Nanobody variants against PTS lactose/cellobiose transporter subunit IIA

A helical surface that mixes nonpolar side chains with charged ones poses a problem for a binder, which must cover the oily patches without cutting nearby charges off from water or a partner. The site here, on PTS lactose/cellobiose transporter subunit IIA from Symbiopectobacterium, was such a surface. All structures and binding effects below were computed, and however plausible, none was measured.

Target sequence: MVKAEEAAMEILVNADESRSLCLEALQAARHGQVEQANALMTSADRFARVAHQVQTQLVARETVVPMTSIMAHAQDHLMTSLLVRELANEMLHLYQR

Starting nanobody: QLQLVESGGGLVQAGGSLRLSCTASGSTARMMWFRQGPGKEREFVASISVNNGETYYVDSVKGRFTISRDNAKNTLYLQMNSLKSEDTAVYYCAAFTVTRDLSYRHWGKGTRVTVSS

In silico complex, binder last:
Amino acid sequence: MVKAEEAAMEILVNADESRSLCLEALQAARHGQVEQANALMTSADRFARVAHQVQTQLVARETVVPMTSIMAHAQDHLMTSLLVRELANEMLHLYQR
Amino acid sequence: QLQLVESGGGLVQAGGSLRLSCTASGSTARMMWFRQGPGKEREFVASISVNNGETYYVDSVKGRFTISRDNAKNTLYLQMNSLKSEDTAVYYCAAFTVTRDLSYRHWGKGTRVTVSS
């Protein structure tokens, strides 16, 4: 049996960690710590990739992935984490002006 | 080496209530309850984020079960109300921890809940 709910939790954990690191990177940049901000964004990228890989592996194994409430929530967190990452990158450029 | 210790299981009459507890030996990012009924695969029940308190429930328990956490005691709870015979299962505490590179899953040993008609 496919463990879709367990995969959803793994997506959530990694997406949420990516988002937290992006926000921490913005704080570092606001205080002039550009090297630390970039390192935090690199770490955030790794967690985002893991979340996406978990989703991709689940879809590759299943013809139909159930859209349970928890899977929908995991998708929401993945997508919002990707948006936060994109915005954080743009805001880092603003701090470097 | 994260340890998750469940307690609070027992025999309860249908319509009754029971509260499960799970104490974690260290920091976690997300804590969860799963259950495995007789002859069934393990299924998700509920989760709570340690950081912001967000909760999620499988549809079959929504409105009847409440997941919560006491940060000071590092303890996860599951309040189970309006119990039904199909809620009979071994209930497992589970958690994710996060390192700088990876997340890890951890499981407790489980606590048995039996709901009699």

Residues are numbered sequentially along each chain, with no antibody scheme. Every swap was made in the nanobody and judged against the running best, initially the starting design.

Step 1 was T99S, at a threonine that only grazed target F47. Computed binding was essentially unchanged, and the swap was not kept. The serine had no lasting target contact, suggesting that the missing methyl group had contributed little.

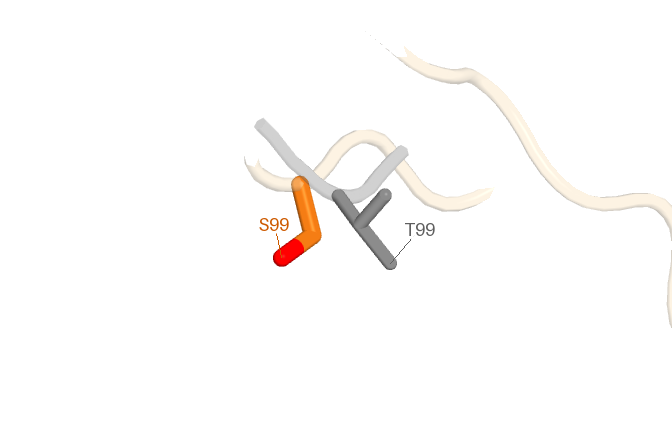
T99S is shown with the old side chain gray and the new one orange; target residues, blue in close-ups, are too distant to be drawn here. Dashes in these pictures mark polar contacts in a single prediction; the discussion ignores those that don't recur across predictions.

Step 2, D101N, neutralized an aspartate that formed a salt bridge with target R46. The swap was predicted to be tolerated, and the running best stayed as it was. Asparagine hydrogen-bonded to R46 and packed against it, which probably made up for the lost charge pair.

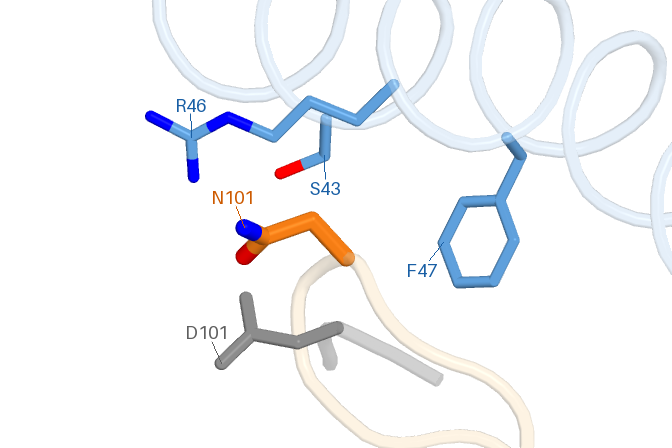
D101N is shown with target S43, R46 and F47.

Step 3, V98W, put a broad aromatic ring where valine rested against target F47. Computed binding went down sharply. No reliable bound arrangement emerged, but the rigid indole may have been too large for the space.

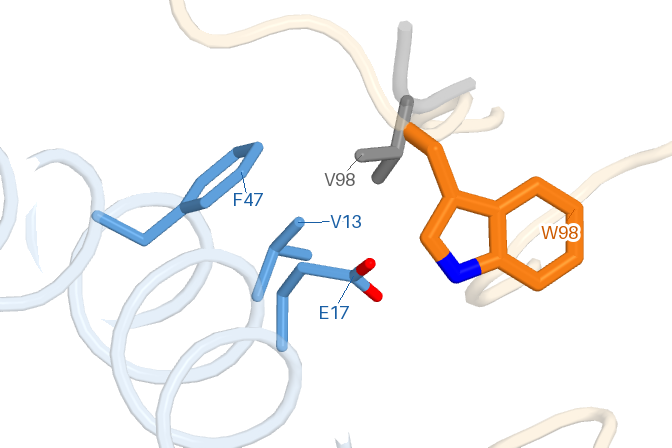
V98W is laid onto the earlier design's pose, beside target V13, E17 and F47.

Step 4 was S47N, at a serine that lightly brushed target M9. The variant was predicted to bind worse. Its placement was uncertain, so poor accommodation of the larger amide is only a possible cause.

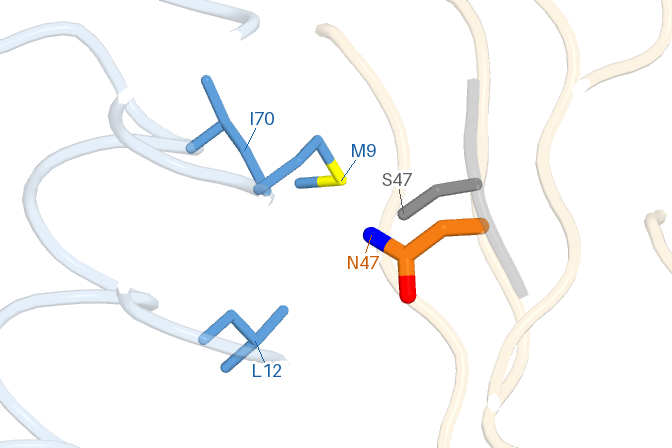
S47N is shown with target M9, L12 and I70.

Step 5, R30V, replaced an arginine that lay against target V13 and formed a salt bridge with target D16. Predicted binding was weaker. The new contacts could not be trusted, though valine presumably lacked the reach and charge to serve both partners.

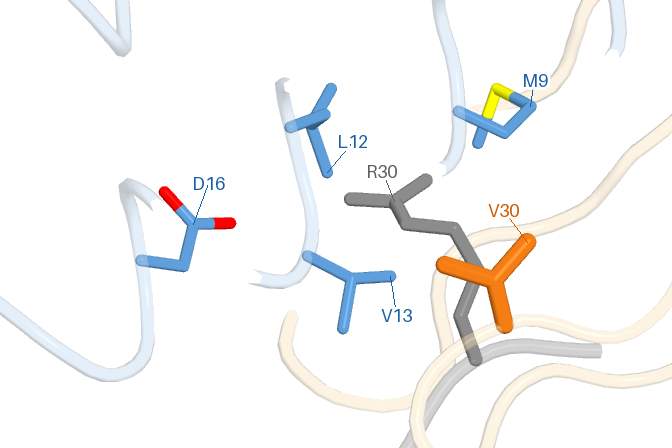
R30V is shown with target M9, L12, V13 and D16.

Step 6, S47Y, returned to the serine at the edge of target M9. The predicted loss was large, and the complex had no dependable geometry. Tyrosine is much bulkier than asparagine and fared worse, consistent with limited room.

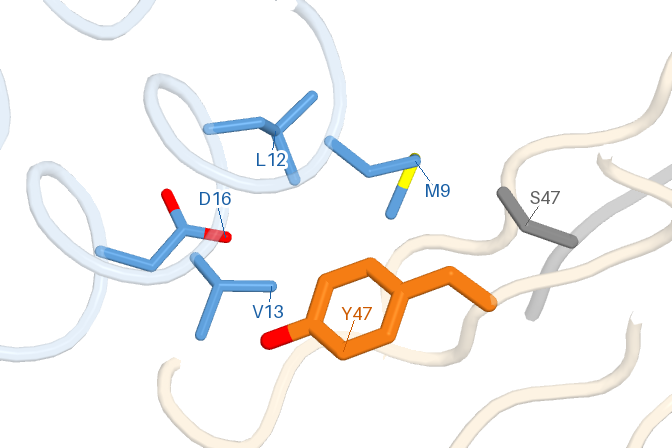
S47Y is shown with target M9, L12, V13 and D16.

Step 7, T99D, placed a negative charge where threonine skimmed target F47. Computed binding went down. There was no convincing pose to inspect, but a carboxylate might have been costly to shield from water or might have disturbed the loop.

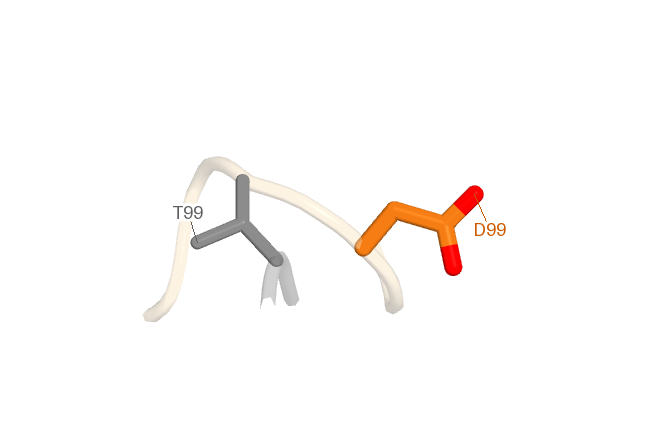
T99D is laid onto the earlier design's pose, with no target residue close enough to draw.

Step 8, S47M, exchanged the serine just touching target M9 for a flexible, nonpolar residue. It was predicted to be severely damaging, and the binding mode was unresolved. Polar, aromatic and aliphatic replacements had all lost to serine, which pointed to small size as the requirement.

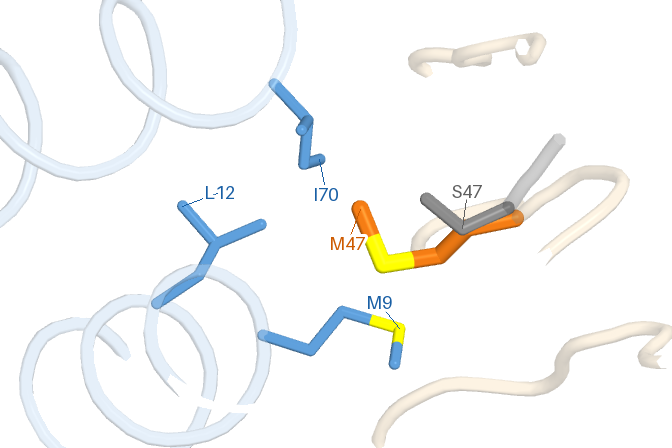
S47M is shown with target M9, L12 and I70.

Step 9, T99I, kept the branching of the threonine that grazed target F47 but removed its hydroxyl. The variant was predicted to bind worse and could not be placed reliably. Since only serine had been tolerated, a small hydroxyl-bearing residue may help this loop hold its shape.

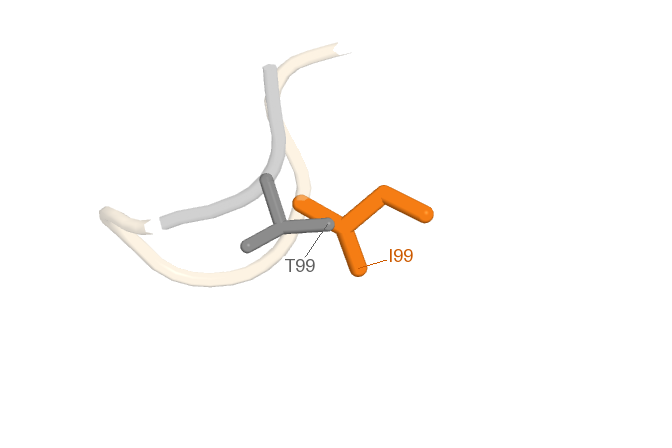
T99I is shown with no target residue near enough to draw.

Step 10, V98L, added one carbon to the side chain resting on target F47. Computed binding went up, and the variant became the running best. Leucine kept F47 and also reached target E17, while binder R30 gained packing with target M9 and lost its salt bridge to D16. A modest extension apparently filled space that could not accept tryptophan.

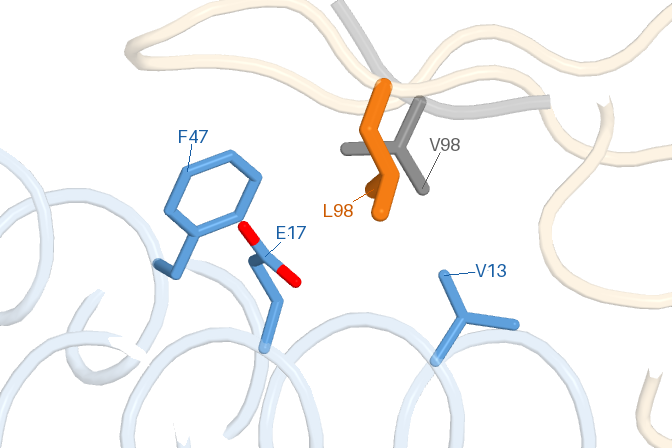
V98L is shown with target V13, E17 and F47.

Step 11 added N51R to the V98L design, at an asparagine with no persistent target contact. Predicted binding was weaker, although the arginine packed against target E17 and formed salt bridges with E17 and E24. Binder R30 also regained its bridge to target D16, and binder F44 gained a backbone hydrogen bond to target E5. However, binder R42 lost its bridge to target E6, and binder E54 lost a hydrogen bond to target H73 and came near the like-charged D16. Those costs may have outweighed the new pairs.

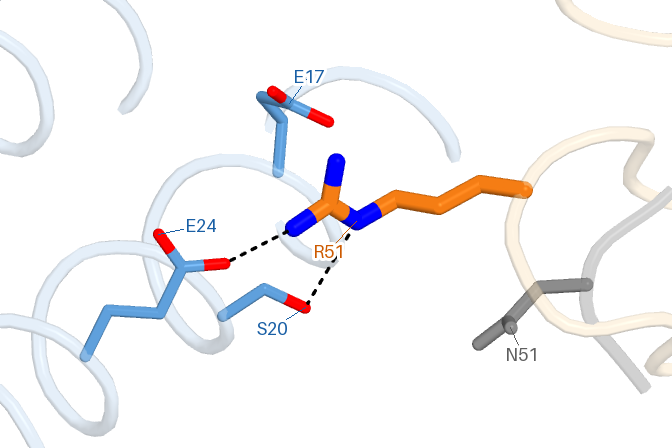
N51R is shown with target E17, S20 and E24.

Step 12, R105N, removed an arginine that formed salt bridges with target E6 and E10 in the running best. Computed binding went down steeply, and no trustworthy complex was obtained. The short, polar asparagine probably replaced neither the arginine's charge nor the nonpolar surface of its stem.

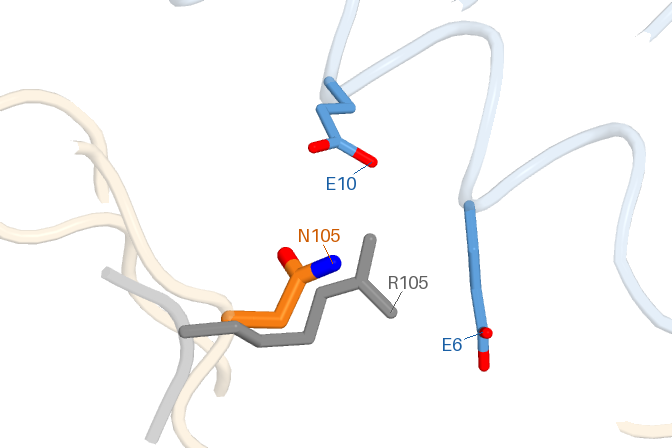
R105N is shown with target E6 and E10.

Step 13, R105L, put leucine in place of the same partner of target E6 and E10. This gave a predicted gain, making V98L+R105L the running best. Leucine packed against E6. Binder R30 shifted its packing from target M9 to L12, binder F44 gained a backbone hydrogen bond to target E5, and binder Y56 bonded to the backbone of target S69. Binder R42 lost its bridge to E6, and binder S47 its packing with M9. The arginine's salt bridges thus seemed dispensable when nonpolar packing took their place, perhaps helped by a small resettling of the interface.

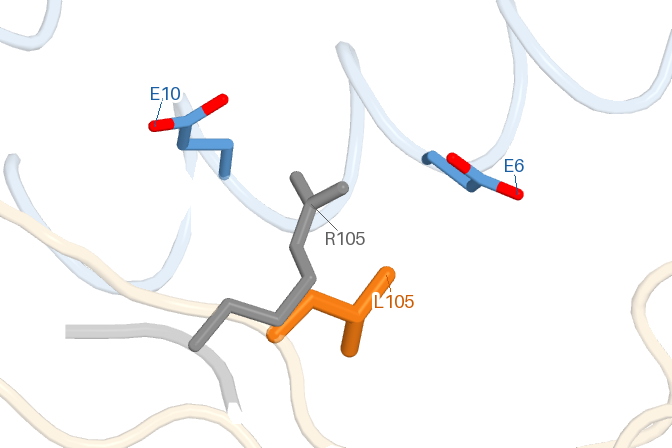
R105L is shown with target E6 and E10.

Step 14, A29W, enlarged an alanine in marginal contact with target V13. The variant was predicted to bind far worse. Its pose was doubtful, but crowding between the loop and the target helix is a reasonable guess.

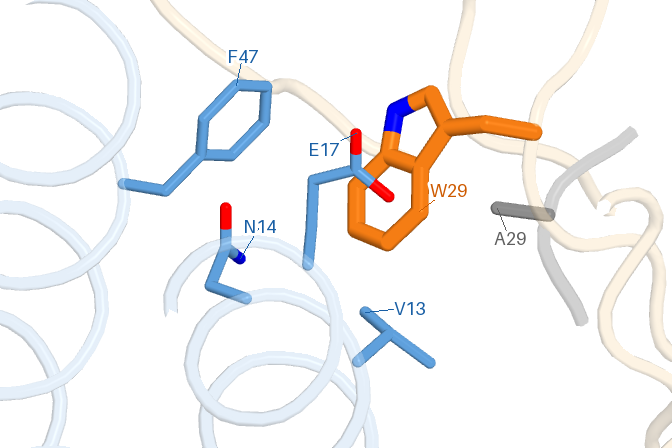
A29W is shown with target V13, N14, E17 and F47.

Step 15, S103Y, changed a serine that sat against target E10 and hydrogen-bonded to both E10 and N14. The predicted loss was large, with no credible docking. Tyrosine carries its hydroxyl much farther from the backbone and probably could not fit while keeping those bonds.

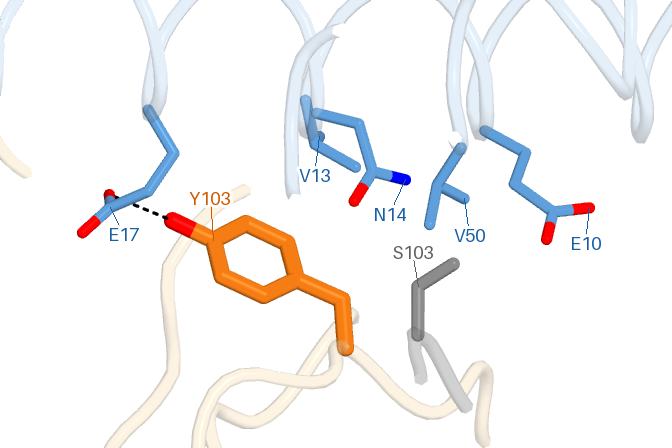
S103Y is shown with target E10, V13, N14, E17 and V50.

Step 16, L102G, removed a leucine side chain that had no stable contact with the target. Predicted binding was stronger, and the swap joined the running best. Glycine only brushed target V50, so the contacts do not explain the gain. Less bulk or a freer backbone may have let the loop settle better.

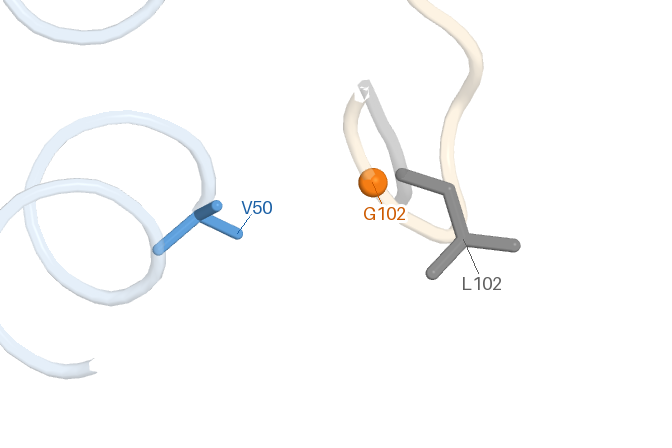
L102G is shown with target V50.

Step 17, E54N, replaced a glutamate that hydrogen-bonded to target H73 but lay near the like charge of target D16. Computed binding went down by a wide margin. Asparagine held no lasting target contact. Binder Y56 lost its bond to the target S69 backbone and binder S103 its packing with target E10, though binder R100 gained a backbone hydrogen bond to target R46. The link to H73 was probably worth more than relief from repulsion.

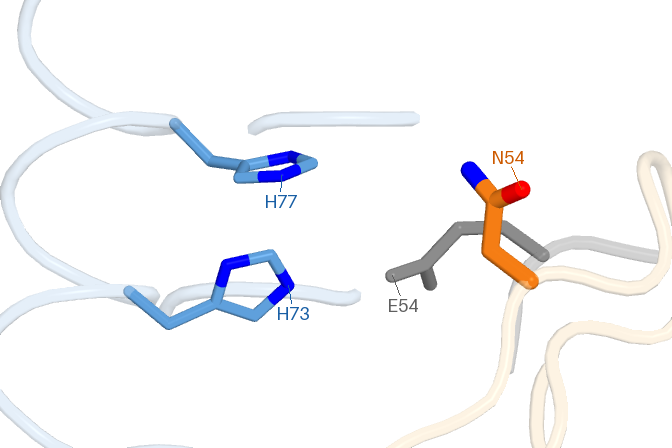
E54N is shown with target H73 and H77.

The best design overall was V98L+R105L+L102G. It was predicted to bind far better than the start, with a confidently modelled interface.

Final sequence: QLQLVESGGGLVQAGGSLRLSCTASGSTARMMWFRQGPGKEREFVASISVNNGETYYVDSVKGRFTISRDNAKNTLYLQMNSLKSEDTAVYYCAAFTLTRDGSYLHWGKGTRVTVSS

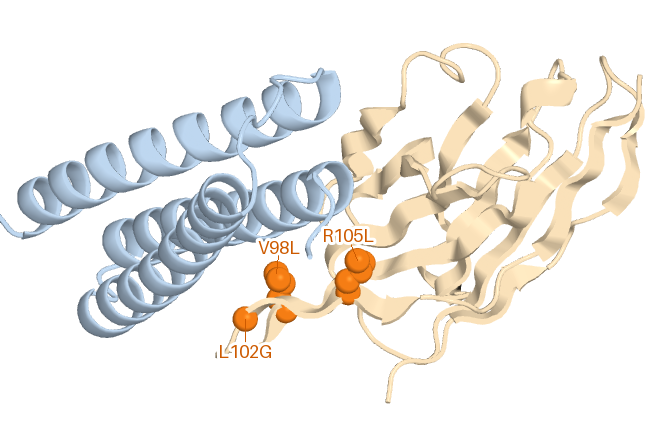
The whole final complex is shown with the target pale blue, the binder pale orange and the positions of V98L+R105L+L102G as orange spheres.

For this target, the predictions favor a nonpolar core with polar anchors around it. Binder M32, F44, Y56 and F96, none of them varied here, covered target M9, V13 and I70. Beside that core, the binder is expected to do best with medium-sized aliphatic residues: leucine at 98 against target V13, E17 and F47, and leucine at 105 against target E6. The favored anchors are arginine at 30, which in the final design packed against target L12 and V13 and again paired with D16, glutamate at 54 for target H73, and serine at 103 for target E10 and N14.

Elsewhere in the binder, the predictions favor small residues: alanine at 29, serine at 47, threonine or serine at 99, and glycine at 102. Position 101 accepted either aspartate or asparagine. They argue against large aromatics at 29, 47, 98 and 103, valine at 30, and asparagine at 54 or 105. They also disfavor arginine at 51, where new salt bridges came with a loss of established contacts.